Designing a nanobody against a YciI family protein

The target was a YciI family protein from Rhodospirillales, possibly a single domain of it.

Target sequence: MLYALLIYQAEEVTEAYGESEQDAVMAAHGQMQEKAKAKQQFVAATKLMPTSSATTLRGARDGVGVIDGPFAETKEHFGGFYLLDCANLDEAMDYARQLPHAVTGAIEIRPVAYNEVVMPDPETGIGAEQFETLT

Starting nanobody: QVQLVETGGGSVQAGDSLTLSCAASERNLVVLAVGWYRQVPGKEREPVAALITADRSTNYADSVEGRFTISRDNAKNTMYLRMSSLKPEDTAVYYCAADAIDPNNELTEYWGQGTQVTVSS

Predicted starting complex, target first:
């Protein structure tokens, strides 16, 4: 079953990382990704740019609602996600526990109702390299 | 192997103050968060206080907020729990903990062996 791991963290925590912390955090994500790939369970990962780059469209009926910034006014913002093909919620939880954001932020886990990814691949339309580059 | 060692536990009277210390052995870890937990016999271990090392933000259990303060001395790699206005219900074994990324790039949880705090009425 496909699960989404929705990653939330206060940008203050991320912004306070020095180079050593940033490198270690990236490496811990990489380690989990490699474990998931080894089991053929890794589907996708996406990391978003900071909320300072966000634009929110709301109330588009009257052409009104373009707002600079994120939709949600929260301390912990949505920063990205994983899609993992897990046997059950417990396995998805085990992957989530390996991510630094389980400690410094939050990870919301939801089963996926629908998924479609269209990435150019000369042979299949979806390639492993394109999934890896999304991280 | 990383070891956390708690010190400063003991017996005190209700209303007294006590400061616990937690020292980590060596480095090669990137510590993301530190915290204190406590356990009363027959109950599950419960969180008391936590600190995120990067931005120094803190979180406290409702039962101790305003009375306990977590802090960390980066230079000494030592964490503290200052407990004031102690109550008999604060009697427990107190554990320090750290969440860190180890040299194998794995997020790992480290625990101390615990120190007893006893508060008499």
């Amino acid at each position: 079953m496909l699960y989404a791991l929705l990653i939330y963290q206060a940008e203050e925590v991320t912004e306070a990382y020095g180079e050593s912390e940033q490198d270690a955090v990236m490496a811990a994500h990489g380690q989990m990704q490699e474990k998931a790939k080894a089991k053929q369970q890794f589907v996708a990962a996406t990391k978003l740019m900071p909320t300072s780059s966000a634009t929110t469209l709301r109330g588009a009926r009257d052409g009104v609602g373009v707002i600079d910034g994120p939709f949600a006014e929260t301390k912990e913002h949505f920063g990205g996600f994983y899609l993992l093909d897990c046997a059950n919620l417990d396995e998805a939880m085990d992957y989530a526990r390996q991510l630094p954001h389980a400690v410094t932020g939050a990870i919301e886990i939801r089963p996926v109702a629908y998924n479609e990814v269209v990435m150019p691949d000369p042979e299949t339309g979806i390639g492993a390299e394109q999934f890896e580059t999304l991280t | 192997q990383v070891q956390l060692v708690e010190t400063g536990g003991g017996s005190v009277q209700a209303g007294d103050s006590l400061t616990l210390s937690c020292a980590a052995s060596e480095r090669n870890l990137v510590v993301l968060a530190v915290g204190w937990y406590r356990q009363v016999p027959g109950k599950e271990r419960e969180p008391v206080a936590a600190l995120i090392t990067a931005d120094r933000s803190t979180n406290y259990a409702d039962s101790v907020e305003g009375r306990f303060t977590i802090s960390r001395d980066n230079a000494k790699n030592t964490m503290y729990l200052r407990m004031s206005s102690l109550k008999p219900e604060d009697t427990a074994v107190y554990y320090c903990a750290a969440d860190a990324i180890d040299p194998n790039n794995e997020l790992t949880e480290y625990w101390g062996q615990g120190t007893q705090v006893t508060v008499s009425s």

All structures and changes in binding described here were computed, not measured. Residues are numbered sequentially along each chain, without an antibody numbering scheme.

The starting design sat against a mostly helical surface. In CDR1, V30 touched the target's E21 and A24, and L32 its P100. In CDR2, I52 met the target's V13 and T104, A54 its A16 and Y17, and D55 its V13. In CDR3, I101 lay against the target's A24, V25 and A28, D99 against its V103, N105 against its A27, and L107 against its Q98 and V103, while E106 formed a salt bridge with its K35. Each candidate was compared with the parent sequence, meaning the best design up to that point.

1. Carrying R56G and N105G, the complex was predicted to be more stable than with the parent sequence. Position 56 had no lasting target contact before or after. N105 had rested on the target's A27, whereas G105 only grazed its A27, A28 and Q31, and the binder's A54 lost the target's A16. These contacts did not explain the gain, though glycine may have let a loop settle more easily. Both mutations were kept.

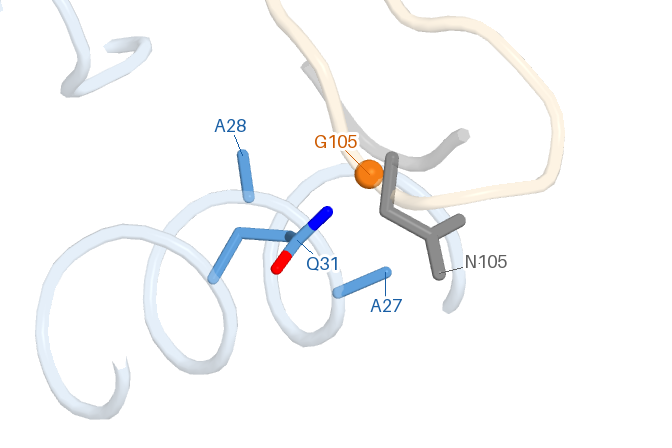
N105G beside target A27, A28 and Q31, with the old side chain gray, the new one orange and target residues blue. Only one of the repeated predictions is pictured each time, with dashes for its possible hydrogen bonds; the text goes by what most predictions agree on, which may be fewer bonds.

2. In the I101F, G105V and E106H variant, predicted recognition of the target was far poorer than in the parent sequence. No reliable binding arrangement emerged. I101 had covered the target's A24 and A28, and E106 had bonded to its Q31 and K35. A ring at 101 may have fitted badly, but the other two mutations could equally have contributed.

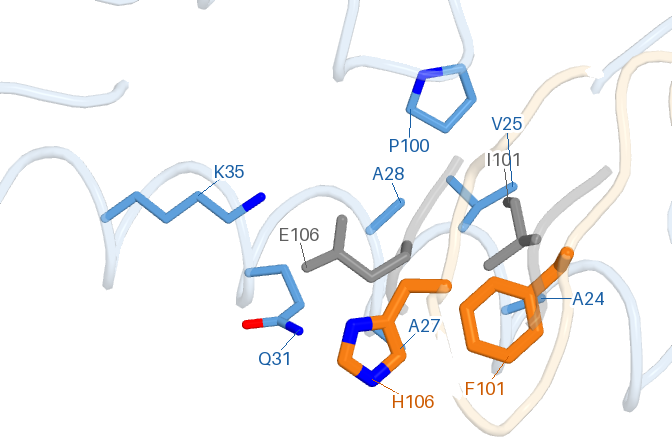
I101F and E106H overlaid on the parent pose, near target A24, A28, Q31 and K35.

3. Given I52N and I101W, predicted binding dropped sharply. The nanobody could not be placed with confidence. Asparagine put a polar amide where I52 had met the target's V13 and T104, and tryptophan was perhaps a poor shape for its A24 and A28.

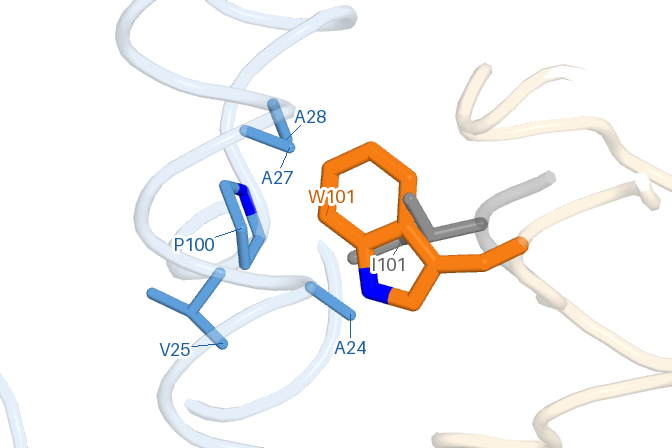
I101W overlaid on the parent pose, near target A24, V25 and A28.

4. With L32N and I101V, the modelled complex appeared much less stable. Its geometry was uncertain. Both mutations removed hydrophobic surface, which may have loosened the hold of position 32 on the target's P100 and of position 101 on its A24 and A28.

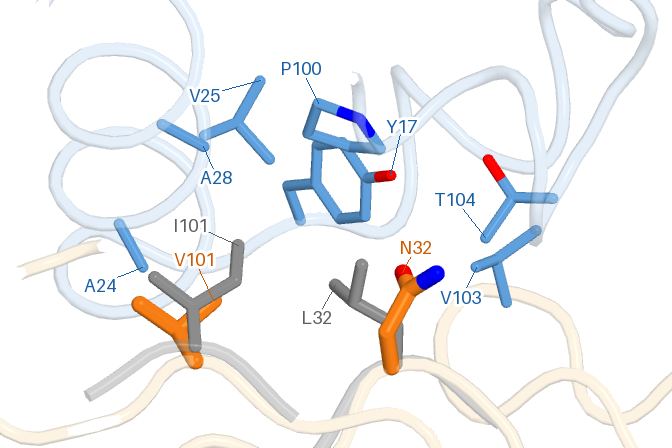
I101V and L32N overlaid on the parent pose, near target A24, A28 and P100.

5. In the I52L and I101R variant, computed recognition was far poorer. Again no dependable placement was found. Arginine brought a charge to the target's nonpolar A24 and A28, a plausible cost, while leucine changed the branching beside its V13 and T104.

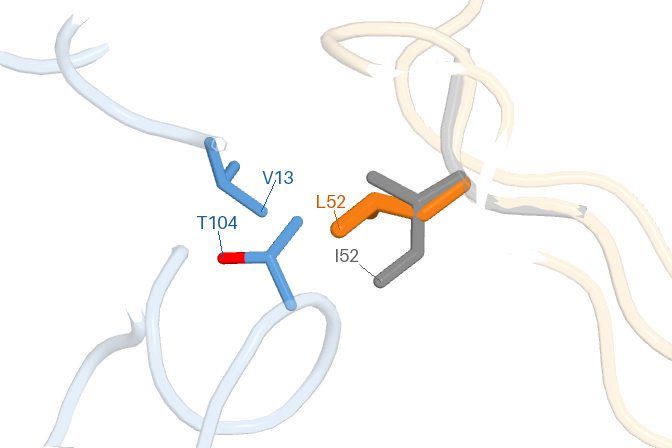
I52L overlaid on the parent pose, near target V13 and T104.

6. Given A54F and G105N, predicted binding fell steeply. F54 kept the target's Y17 and reached its E21, and the restored N105 returned to its A27, but the binder's I52 lost the target's V13. The bulky ring may have nudged CDR2 out of place, although the reversal at 105 could also have mattered.

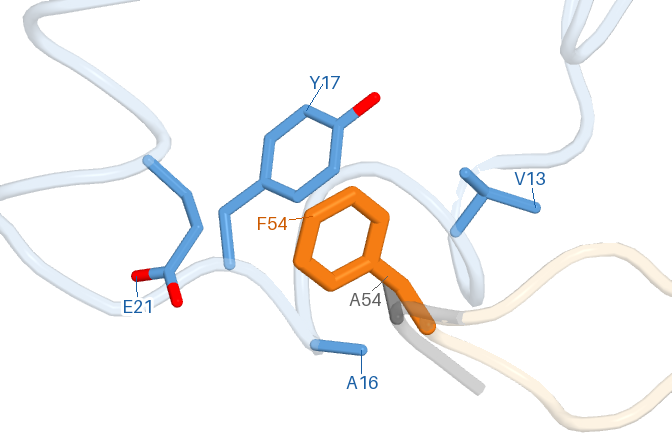
A54F near target V13, A16, Y17 and E21.

7. Carrying I101L, G105N and L107G, the complex was predicted to be much less stable. The model settled on no convincing arrangement. Glycine removed the side chain that had lain against the target's Q98 and V103, a likely penalty that could not be separated from the other two CDR3 mutations.

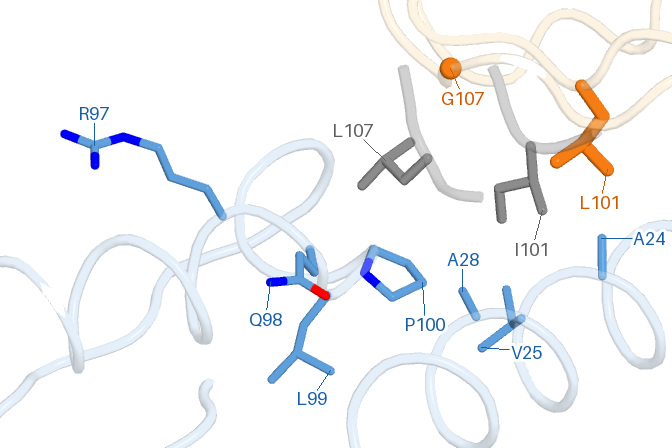
I101L and L107G overlaid on the parent pose, near target A24, A28, Q98 and P100.

8. In the L32I, A54W and E106R variant, predicted recognition was far poorer. The nanobody's position was unresolved. Arginine replaced the salt bridge to the target's K35 with a potential repulsion, tryptophan may have crowded its Y17, and isoleucine altered the shape facing its P100.

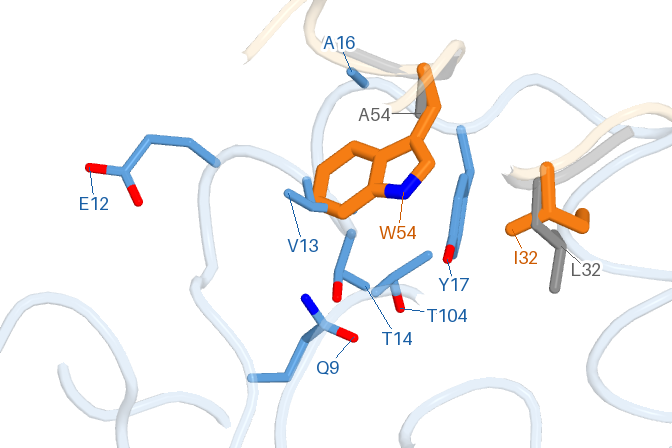
A54W and L32I overlaid on the parent pose, near target V13, A16, Y17 and T104.

9. Given I52H and I101L, computed binding dropped markedly. H52 exchanged packing on the target's V13 and T104 for a hydrogen bond to the backbone of its V103. L101 kept the target's A24 but traded its A28 for V25 and P100. The binder's L32 and A54 also reached the target's T104 and V13, respectively. The new contacts apparently did not replace the fit of the two isoleucines.

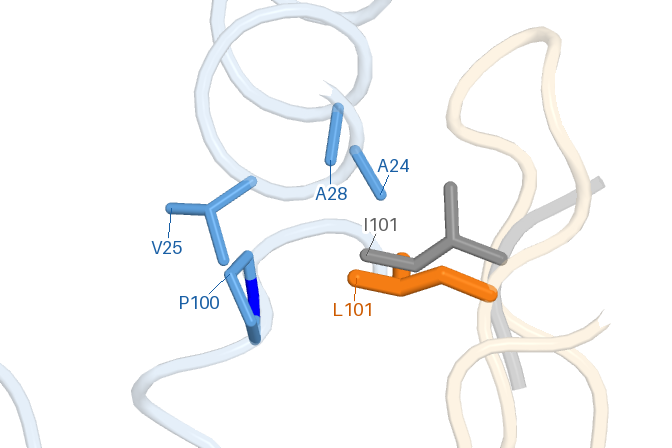
I101L near target A24, V25, A28 and P100.

10. With A33K and E106I, the modelled complex appeared more stable than with the parent sequence. A33 had only brushed the target's V103, whereas the longer K33 packed against it. I106 gave up the hydrogen bond to the target's Q31 and the salt bridge to its K35, leaning on Q31 instead. Exposed salt bridges often contribute little, so added packing may have outweighed the loss. Both mutations joined the parent sequence.

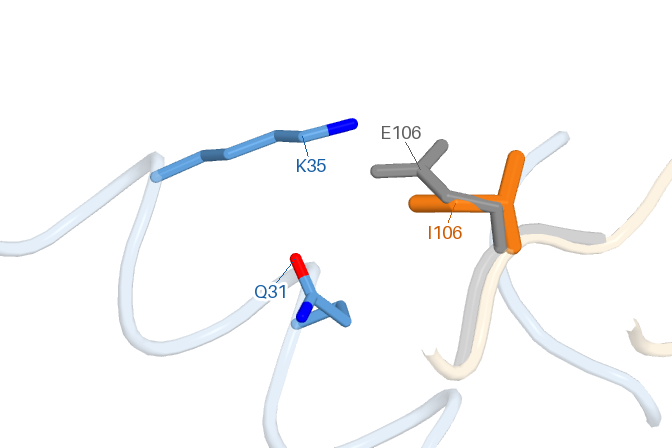
E106I near target Q31 and K35.

11. In the N104G and L107I variant, predicted recognition was far poorer. No trustworthy arrangement was obtained. N104 had made a backbone hydrogen bond with the target's Q31, and L107 had touched its V103. Extra flexibility at 104 or altered branching at 107 may have unsettled CDR3.

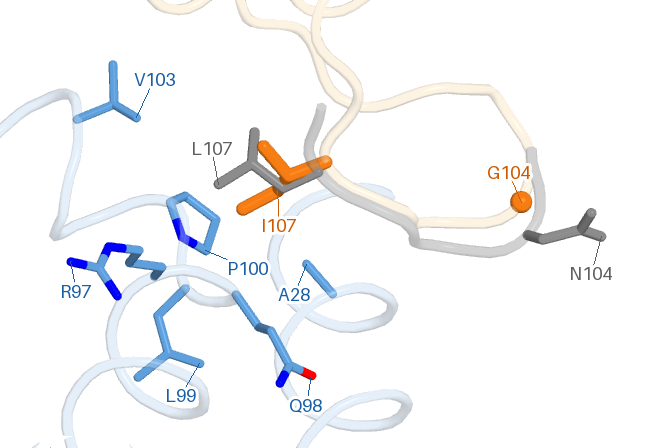
L107I and N104G near target A28, Q98, P100 and V103.

12. Given A54E and D99G, predicted binding fell sharply. The binding geometry was left in doubt. Glutamate put a longer, charged group where alanine had fitted against the target's A16 and Y17, and glycine removed the side chain touching its V103. Either could have been costly.

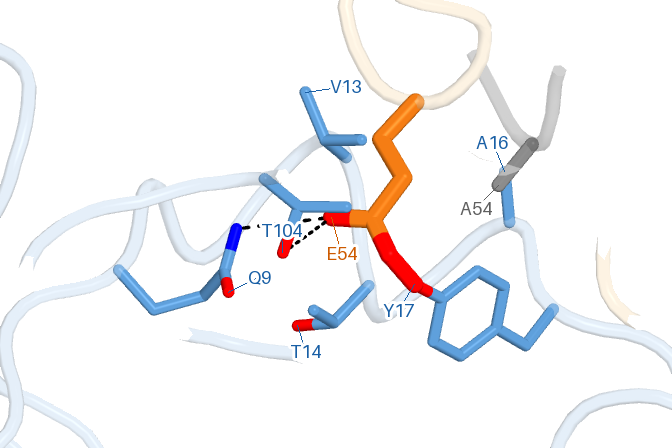
A54E near target V13, A16 and Y17.

13. Carrying L32A and D55S, the complex was predicted to be much less stable. The nanobody adopted a different pose. A32 left the target's P100 and merely skimmed its S20 and A24, while S55 had no lasting hold on its V13. The shorter side chains probably anchored the original placement less well.

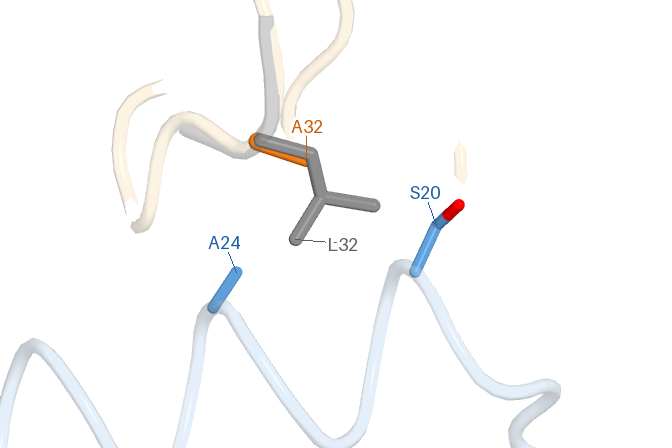
L32A near target S20 and A24, with the earlier binder overlaid on the new pose.

14. In the L29S, V31I and D55N variant, predicted recognition improved over the parent sequence. Positions 29 and 31 made no stable target contact either way, and N55 touched the target's V13 as D55 had. The binder's I101 gained the target's P100, while its N104 lost the backbone bond with the target's Q31. Removing a negative charge near the target's E12 may have helped, as might a subtle reshaping of CDR1. All three mutations were carried forward.

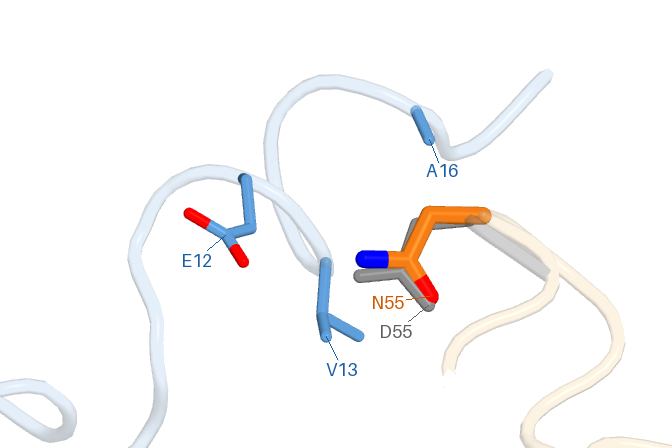
D55N near target E12, V13 and A16.

15. Given D99W and I101Y, computed binding dropped steeply. W99 stayed on the target's V103. Y101 kept the target's A24 and A28 but lost its V25 and P100, and the binder's I106 came off the target's Q31. The flat ring seemed a poorer match for this patch than isoleucine.

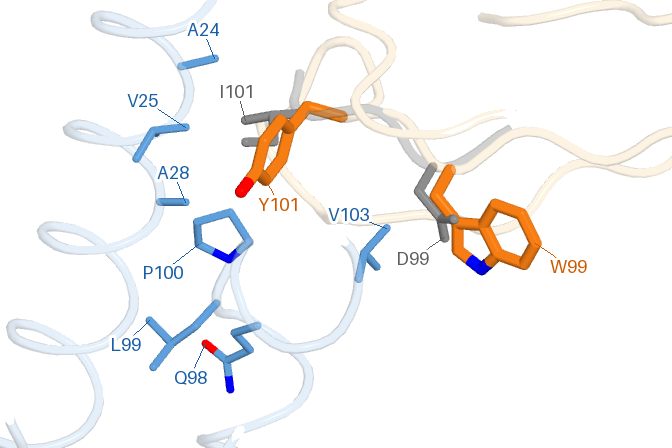
I101Y and D99W near target A24, V25, A28, P100 and V103.

16. With L32F and G105K, the modelled complex appeared much less stable. F32 spread over the target's Y17, E21, A24, V25 and T104 but lost its P100, and K105 only grazed its Q31. The binder's L107 gained the target's L99 and P100 and a hydrogen bond between its own backbone and that of the target's Q98. A broader footprint thus did not ensure a better fit, perhaps because the new bulk strained the loops.

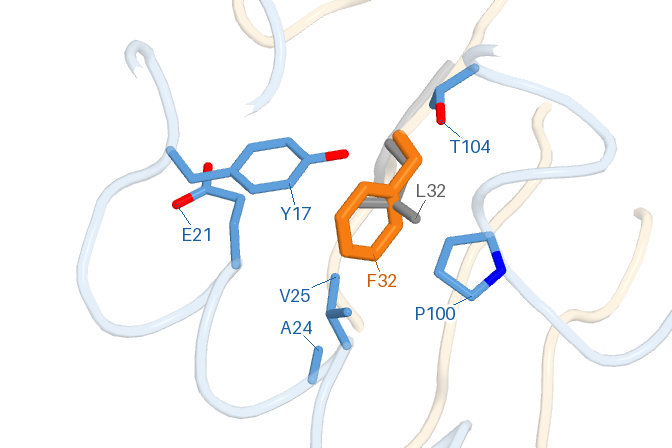
L32F near target Y17, E21, A24, V25, P100 and T104.

17. In the V30M and D99W variant, predicted recognition roughly equalled that of the parent sequence, which was retained. M30 touched the target's S20, E21 and A24 just as valine had, and W99 stayed on its V103, although the binder's A54 lost the target's A16. Since D99W was tolerated here, I101Y was the likelier cause of the loss in candidate 15.

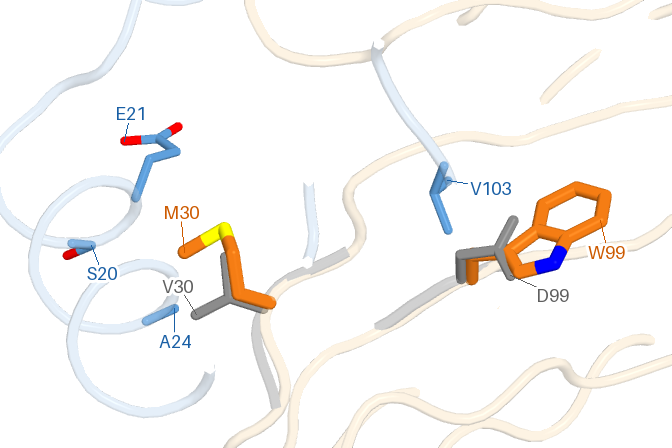
V30M and D99W near target S20, E21, A24 and V103.

The best design was candidate 14, which carried L29S, V31I, A33K, D55N, R56G, N105G and E106I. It was predicted to bind far better than the starting design, with a confidently modelled interface.

Final nanobody: QVQLVETGGGSVQAGDSLTLSCAASERNSVILKVGWYRQVPGKEREPVAALITANGSTNYADSVEGRFTISRDNAKNTMYLRMSSLKPEDTAVYYCAADAIDPNGILTEYWGQGTQVTVSS

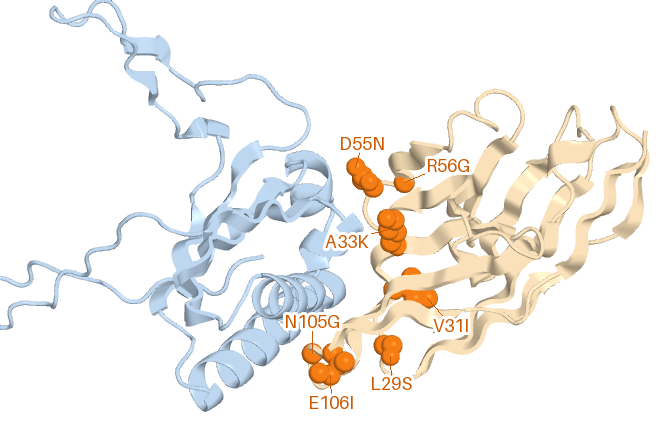
The whole final complex, with the target pale blue, the binder pale orange and side chains that differ from the start as orange spheres.

The predictions favored a core of medium-sized aliphatic side chains: I101 on the target's A24, V25, A28 and P100, L32 on its V25 and P100, I52 on its V13 and T104, and L107 on its Q98 and V103. They also favored a small A54 against the target's A16 and Y17. Every candidate that altered one of these positions fared far worse, even with a swap between leucine and isoleucine, although no mutation was tried alone.

Around that core, the preferred design had K33 packing on the target's V103 and hydrogen bonding to its backbone, a neutral N55 on its V13, I106 on its Q31, and glycine at 56 and 105. Positions 30 and 99 accepted methionine and tryptophan together without benefit. The predictions argued against rings at 32, 52, 54 or 101, against shortening 32 or 107, and against trading a close hydrophobic fit for additional contacts.